Q: What stands out at this site on the integron gene cassette protein from an unclassified Sphingomonas?

A: A tryptophan on a strand, amid many acidic side chains.

Q: The target sequence is: MLRGKNFATGSAGPILSEIAARVSKIAGPGAGDAFLYAEADDGWVAPFVFKDLAESVAYRMLEEDTLCAELSGEILNLWYSAPPDQKWNAVIMTVSGNTFDARFQYAEGWDESEDEADRCNRMVKAKFGDKPITYPTDPL

The starting binder, a nanobody, is: QVQLVESGGGLVQAEGSLRLSCLVSGDVDFGGALGWYRQAPGKQREFVARIKRSGRTGYADSVRGRFTISKDNSKKTLYLQMGSLQPEDTAVYYCRLLVLFEYWGQGTQVTVSS

Here is the predicted structure of the unmutated complex.
């Protein structure tokens, strides 16, 4: 007798908790929520982390940063842990204090005419409206 | 160390064609997400085309039907065949490989004259 488990509501939980902790650290301290949009597939991951501030939404991913690299690795681990018939295209997470909410997007309705950044921008606009996005100064 | 080196850019007349190449070298999984991006003067870098490990492709609406992305795994080379070129396609074209990190080439200039 064969019975599948729902990845999204079952075995993903422990990995999602580790991801939430890394997202919170990358987003930094403060009262506002942290927001993750990430896409993944076999062999790659594209994460985007934001911090909700009073008058802006701050993008928090940095190149060549250990925490960001660890986040990417954990998200890719999450993707590989999903069964073949439950592979997701994107994970969306809000971290509020010590709690988080996460959901997955799947291939149905996926628009291949855009890249990860374009889809992320639509998600950020849907969640935060007209709040301006700020980016870290990075001459490094 | 990982390097991405684009070639094949140049000056071409409107309605012309070019083929860009991107050689990937170094200890990296060539099966990651491979893509082409472009940046015109005064504009932000924009997505052009992507090819995934499975061979599945995606194209920006502005280039679909005119451009074809492909790869040769044995040569670790990504290609972009560009046809029906228009002045609006004038840009520096970059190849990108995504695994855990993003790797970018230095870019190759494509100039389409009217």
């Amino acid at each position: 007798m064969l019975r599948g488990k729902n990845f999204a509501t079952g075995s993903a939980g422990p990995i999602l908790s580790e991801i939430a902790a890394r997202v919170s650290k990358i987003a930094g301290p403060g009262a506002g929520d942290a927001f993750l949009y990430a896409e993944a597939d076999d062999g790659w991951v594209a994460p985007f982390v934001f911090k909700d501030l009073a008058e802006s939404v701050a993008y928090r991913m940095l190149e060549e940063d250990t925490l960001c690299a660890e986040l990417s690795g954990e998200i890719l681990n999450l993707w590989y842990s999903a069964p073949p018939d439950q592979k997701w295209n994107a994970v969306i997470m809000t971290v509020s204090g010590n709690t988080f909410d996460a959901r997955f997007q799947y291939a149905e309705g996926w628009d291949e005419s855009e890249d990860e950044a374009d889809r992320c921008n639509r998600m950020v606009k849907a969640k935060f409206g007209d709040k301006p996005i700020t980016y870290p100064t990075d001459p490094l | 160390q990982v390097q991405l080196v684009e070639s094949g850019g140049g000056l071409v007349q409107a309605e012309g064609s070019l083929r860009l190449s991107c050689l990937v070298s170094g200890d990296v999984d060539f099966g990651g997400a491979l893509g082409w991006y472009r940046q015109a003067p005064g504009k932000q870098r924009e997505f052009v085309a992507r090819i995934k490990r499975s061979g599945r492709t995606g194209y920006a609406d502005s280039v679909r039907g005119r451009f074809t992305i492909s790869k040769d795994n044995s040569k670790k080379t990504l290609y972009l065949q560009m046809g029906s070129l228009q002045p609006e396609d004038t840009a520096v074209y970059y190849c990108r490989l995504l695994v855990l990190f993003e790797y970018w080439g230095q870019g190759t200039q494509v100039t389409v004259s009217s």

How should I read each round?

A: All structures and shifts in binding are computed, with none measured. Each round is compared with the working design, the best so far. Numbering runs sequentially along each chain, without an antibody scheme.

Q: The binder's Arg96, in CDR3, forms a salt bridge with target Glu116. How does p.Arg96Tyr change binding?

A: It sharply erodes predicted binding. No reliable pose emerges, probably because neutral tyrosine cannot replace the charge pairing.

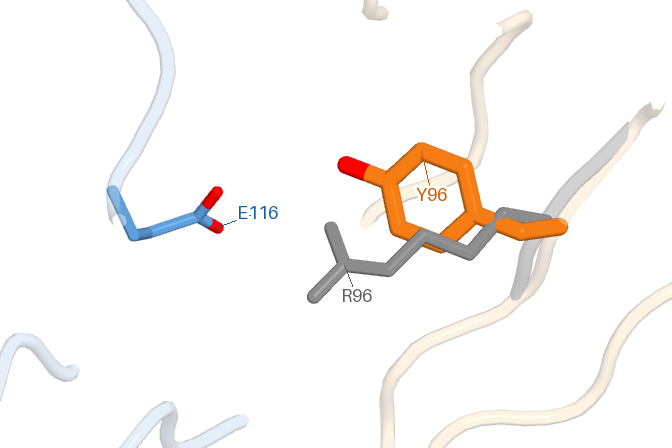
Replacement p.Arg96Tyr overlaid on the earlier pose near Glu116, with the old side chain gray, the new orange and target residues blue. The close-ups each come from a single predicted structure, whose polar contacts are dashed; some don't hold up in repeat predictions, and the text doesn't count them.

Q: Gly31 in CDR1 grazes target Asp42. True or false: p.Gly31Tyr alters binding.

A: True; it is predicted to bind far less well. The binder's placement becomes uncertain, so perhaps the loop needs glycine's flexibility.

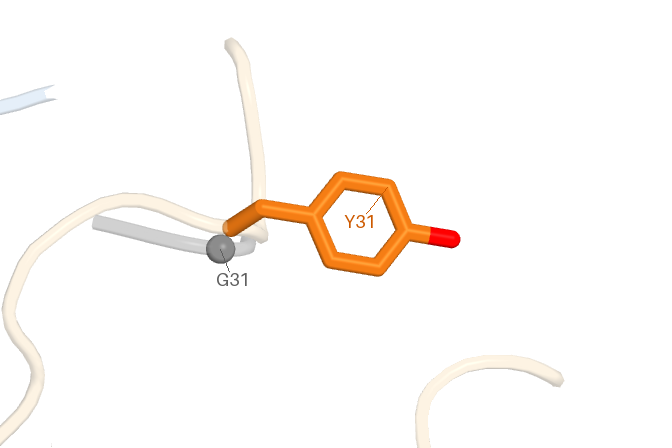
Replacement p.Gly31Tyr, with no target residue near enough to draw.

Q: Tyr59 in CDR2 shares a backbone-to-backbone hydrogen bond with target Glu112. Does p.Tyr59Thr favour binding or disfavour it?

A: Favours it, in the prediction, and Thr59 enters the working design. The same backbone bond persists, so the contacts leave the gain unexplained.

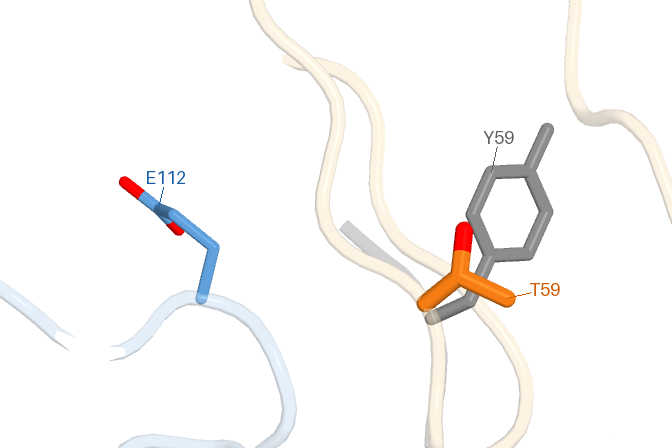
Replacement p.Tyr59Thr beside target Glu112.

Q: Gly32 in CDR1 brushes target Gly43 and Trp44. What does p.Gly32Asn do?

A: It greatly weakens modelled binding, leaving no dependable pose. There may be little room for a side chain here.

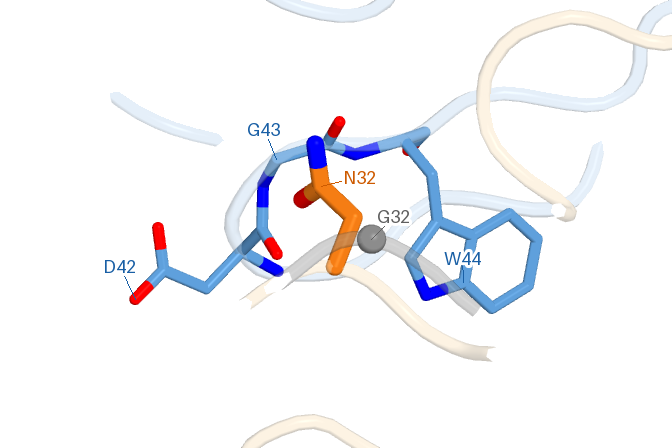
Replacement p.Gly32Asn on the earlier pose, near target Asp42, Gly43 and Trp44.

Q: True or false: with p.Gly32Pro at that same glycine, the binder does at least as well as the working design.

A: False; computed binding is far worse. The pose is again unresolved, suggesting that glycine's small size or backbone freedom matters.

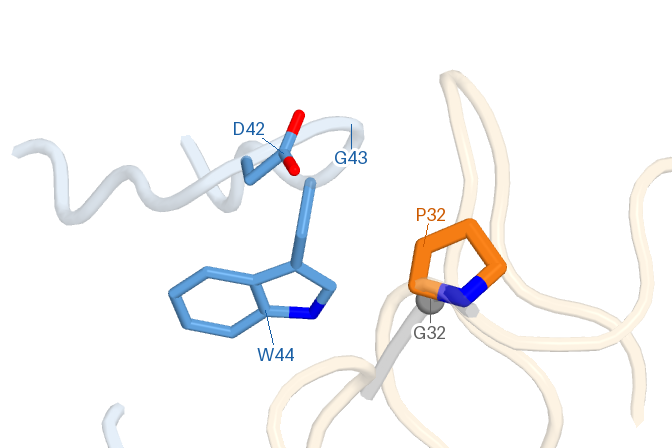
Replacement p.Gly32Pro near target Asp42, Gly43 and Trp44.

Q: Arg53 in CDR2 lies against target Asp42, forming a salt bridge and a hydrogen bond to its backbone. Leu98 in CDR3 rests on target Trp44, Val45 and Ala46. Do p.Arg53Ala and p.Leu98Ile together favour binding or disfavour it?

A: They strongly disfavour it in the model. Ala53 hardly reaches Asp42 and Ile98 keeps only Trp44, although binder Lys52 now packs against target Asp41. Lost charge pairing, poorer fit of the differently branched isoleucine, or both could be responsible.

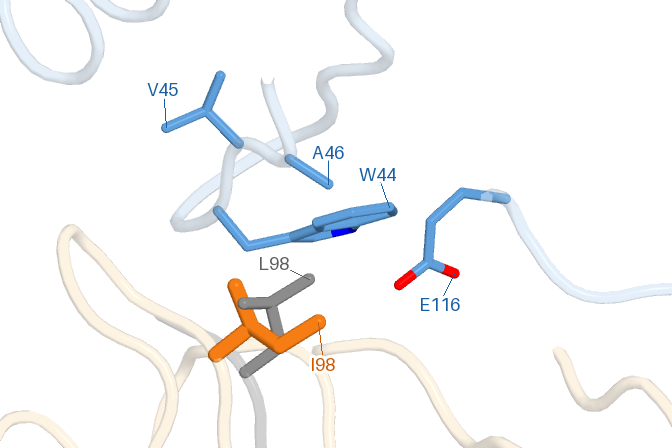
Replacement p.Leu98Ile with target Trp44, Val45, Ala46 and Glu116.

Q: Leu100 in CDR3 sits against Ser72 on a target helix. How does p.Leu100Asn affect binding?

A: It lowers predicted binding. Asn100 only skims target Val45 and Ser72, while binder Phe101 picks up target Glu64. The polar amide probably covers this surface less well than leucine.

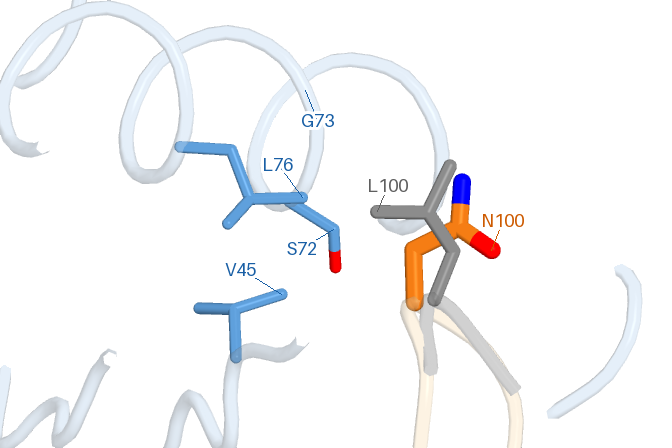
Replacement p.Leu100Asn with target Val45, Ser72, Gly73 and Leu76.

Q: Lys52 in CDR2 makes a salt bridge with target Asp41 and leans on Trp44. True or false: with p.Lys52Tyr, binding falls below the working design's.

A: False; it is expected to bind better, and Tyr52 is carried forward. The salt bridge goes while the Trp44 contact stays, so a tyrosine ring may suit the tryptophan better than a flexible chain.

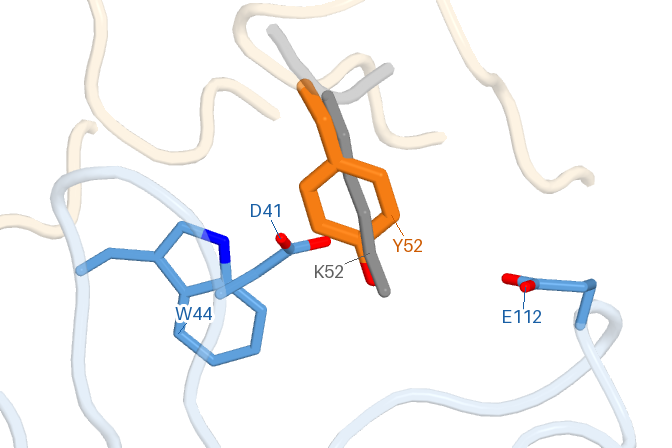
Replacement p.Lys52Tyr among target Asp41, Trp44 and Glu112.

Q: Ala33 in CDR1 also meets target Trp44. Does p.Ala33Gly help or hurt?

A: It hurts predicted binding badly. Gly33 scarcely touches the ring, which suggests that alanine's methyl group supplies useful packing or steadies the backbone.

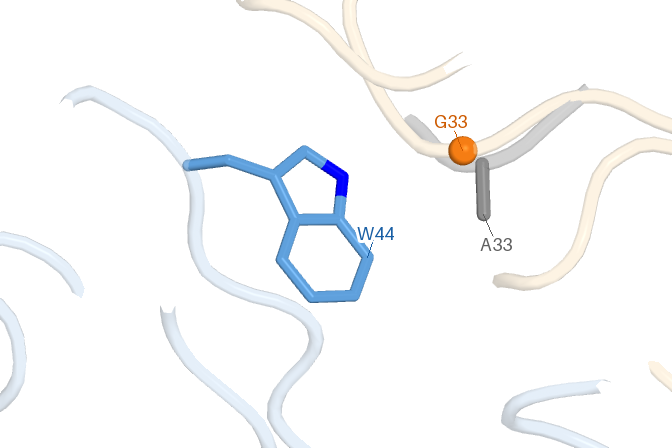
Replacement p.Ala33Gly beside target Trp44, with the old binder laid onto the new pose.

Q: Arg56 in CDR2 forms salt bridges with target Asp41 and Glu112. What follows from p.Arg56Tyr?

A: A large drop in computed binding. No convincing pose remains, plausibly because these neighbouring carboxylates need a positive partner.

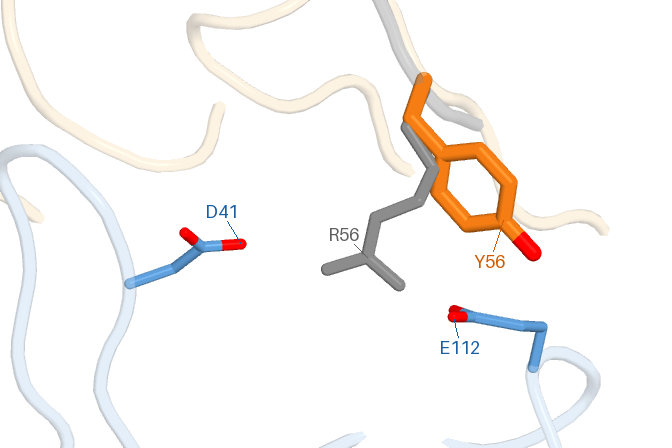
Replacement p.Arg56Tyr on the earlier pose, near target Asp41 and Glu112.

Q: The binder's Tyr52 rests on target Trp44. True or false: p.Tyr52Ala matches or beats the working design.

A: False; predicted binding is much weaker. The model finds no trustworthy placement, and alanine is probably too short to cover the tryptophan.

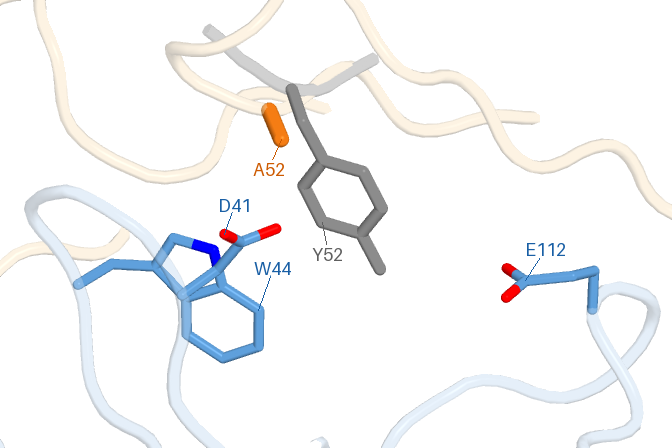
Replacement p.Tyr52Ala among target Asp41, Trp44 and Glu112.

Q: Binder Gly32 lightly touches target Gly43 and Trp44, as Gly58 in CDR2 does target Glu112. Does combining p.Gly32Pro with p.Gly58Val favour binding or disfavour it?

A: It heavily disfavours modelled binding, with no settled pose. The proline alone is already costly in an earlier round, so the valine's effect is unknown.

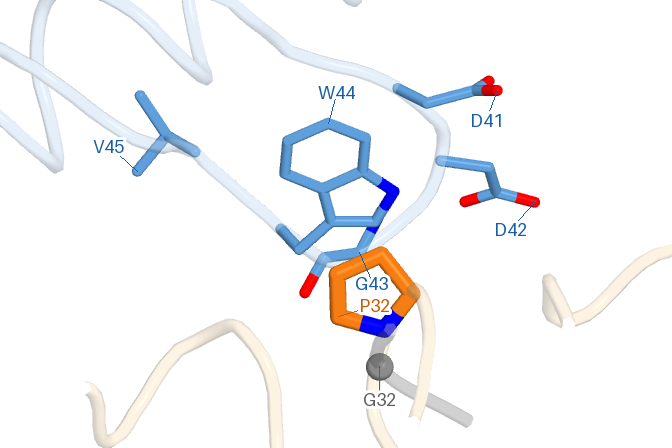
Replacement p.Gly32Pro on the earlier pose, beside target Asp41 through Val45.

Q: Binder Gly32 and Tyr52 both border target Trp44. How do p.Gly32Ser and p.Tyr52Ile together change binding?

A: They are predicted to erode it severely, and the pose is uncertain. Crowding at position 32 and loss of the ring at 52 are both plausible, but cannot be separated.

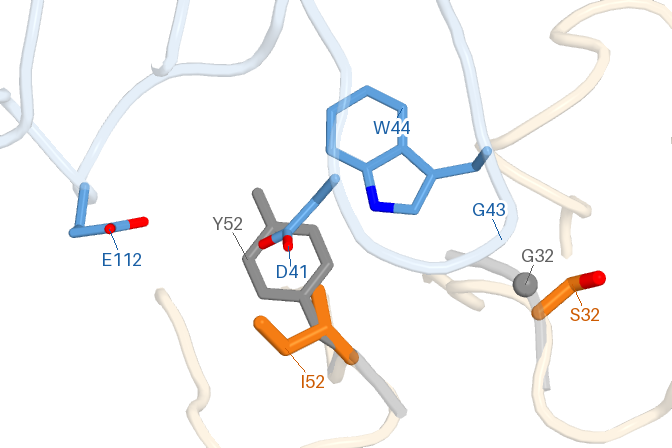
Replacements p.Tyr52Ile and p.Gly32Ser on the earlier pose, with target Asp41, Gly43, Trp44 and Glu112.

Q: Binder Arg56 still pairs with target Asp41 and Glu112. True or false: with p.Arg56Ser, binding falls below the working design's.

A: True, it is expected to bind less well. Ser56 makes no lasting target contact. Both neutral replacements point to a need for charge, and tyrosine's bulk may explain its larger penalty.

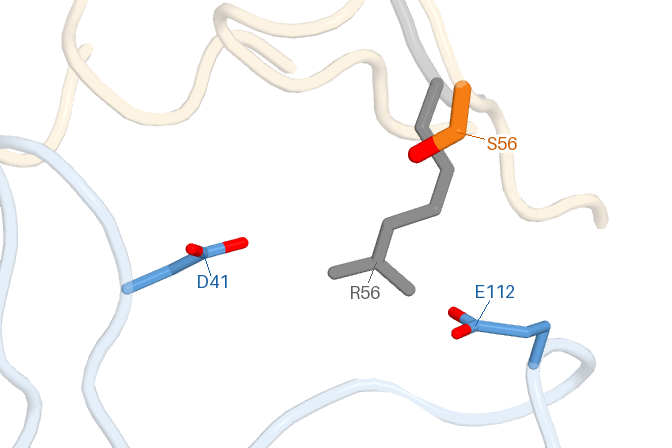
Replacement p.Arg56Ser near target Asp41 and Glu112.

Q: Back at binder Tyr52, against target Trp44, does p.Tyr52Phe favour binding or disfavour it?

A: Disfavours it, by a wide predicted margin. Phe52 contacts target Trp44 and Asp41, and binder Phe101 gains target Glu64, but binder Val99 loses its backbone hydrogen bond to target Val45. A ring alone seems insufficient; tyrosine's hydroxyl may suit these polar surroundings.

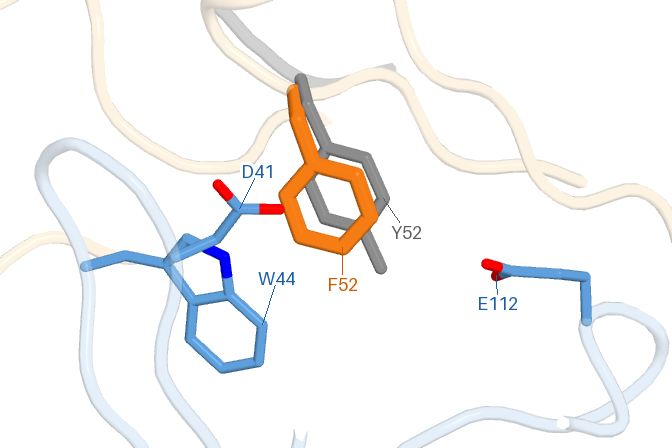
Replacement p.Tyr52Phe among target Asp41, Trp44 and Glu112.

Q: Binder Ala33 touches target Trp44, while Phe101 in CDR3 has no stable contact in the working design. What do p.Ala33Leu and p.Phe101Arg do together?

A: They boost predicted binding, and both are kept. Leu33 lies against Trp44, and Arg101 just reaches target Glu64. Binder Tyr52 gains packing and a hydrogen bond with target Glu112, and binder Leu100 adds target Leu76. Fuller packing or extra positive charge could help, but neither replacement can be credited alone.

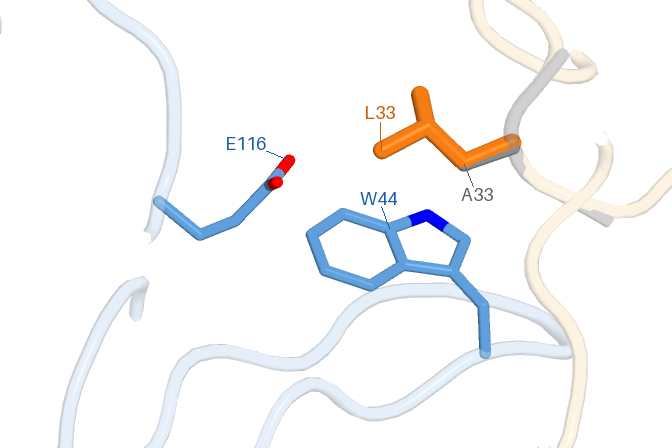
Replacement p.Ala33Leu with target Trp44 and Glu116.

Q: Which design is best overall?

A: The one carrying p.Ala33Leu, p.Lys52Tyr, p.Tyr59Thr and p.Phe101Arg, predicted to bind far better than the start, with a confidently modelled interface. Its sequence is: QVQLVESGGGLVQAEGSLRLSCLVSGDVDFGGLLGWYRQAPGKQREFVARIYRSGRTGTADSVRGRFTISKDNSKKTLYLQMGSLQPEDTAVYYCRLLVLREYWGQGTQVTVSS

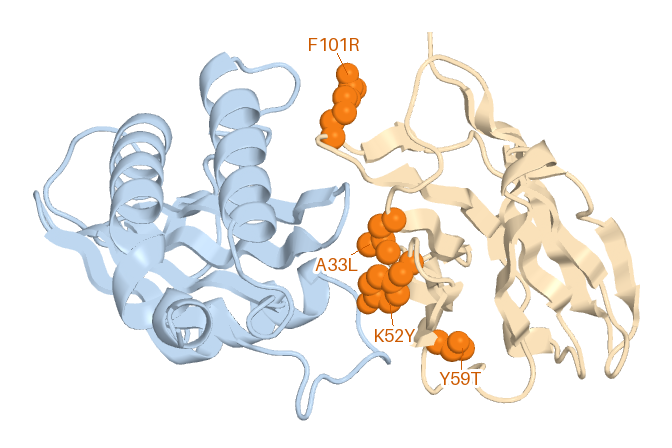
The final complex, with the target pale blue, the binder pale orange and side chains that differ from the start as orange spheres.

Q: What does this target want from a binder?

A: The predictions favour surrounding target Trp44 with tyrosine at binder position 52, a nonpolar side chain at 33 and probably leucine at 98. Nearby, binder Val99 bonds to the target strand's backbone, and Leu100 covers the helix.

They also favour arginines facing the target's acids: Arg56 with Asp41 and Glu112, and Arg96 with Glu116. Binder Arg50 and Arg53 add salt bridges, and framework Tyr37 and Phe47 meet the loop around target Asp115, though no round isolates their contributions.

They argue against replacing the binder's Gly31 or Gly32, neutralising Arg56 or Arg96, making position 100 polar, trimming the side chains around the tryptophan, or removing the hydroxyl from Tyr52.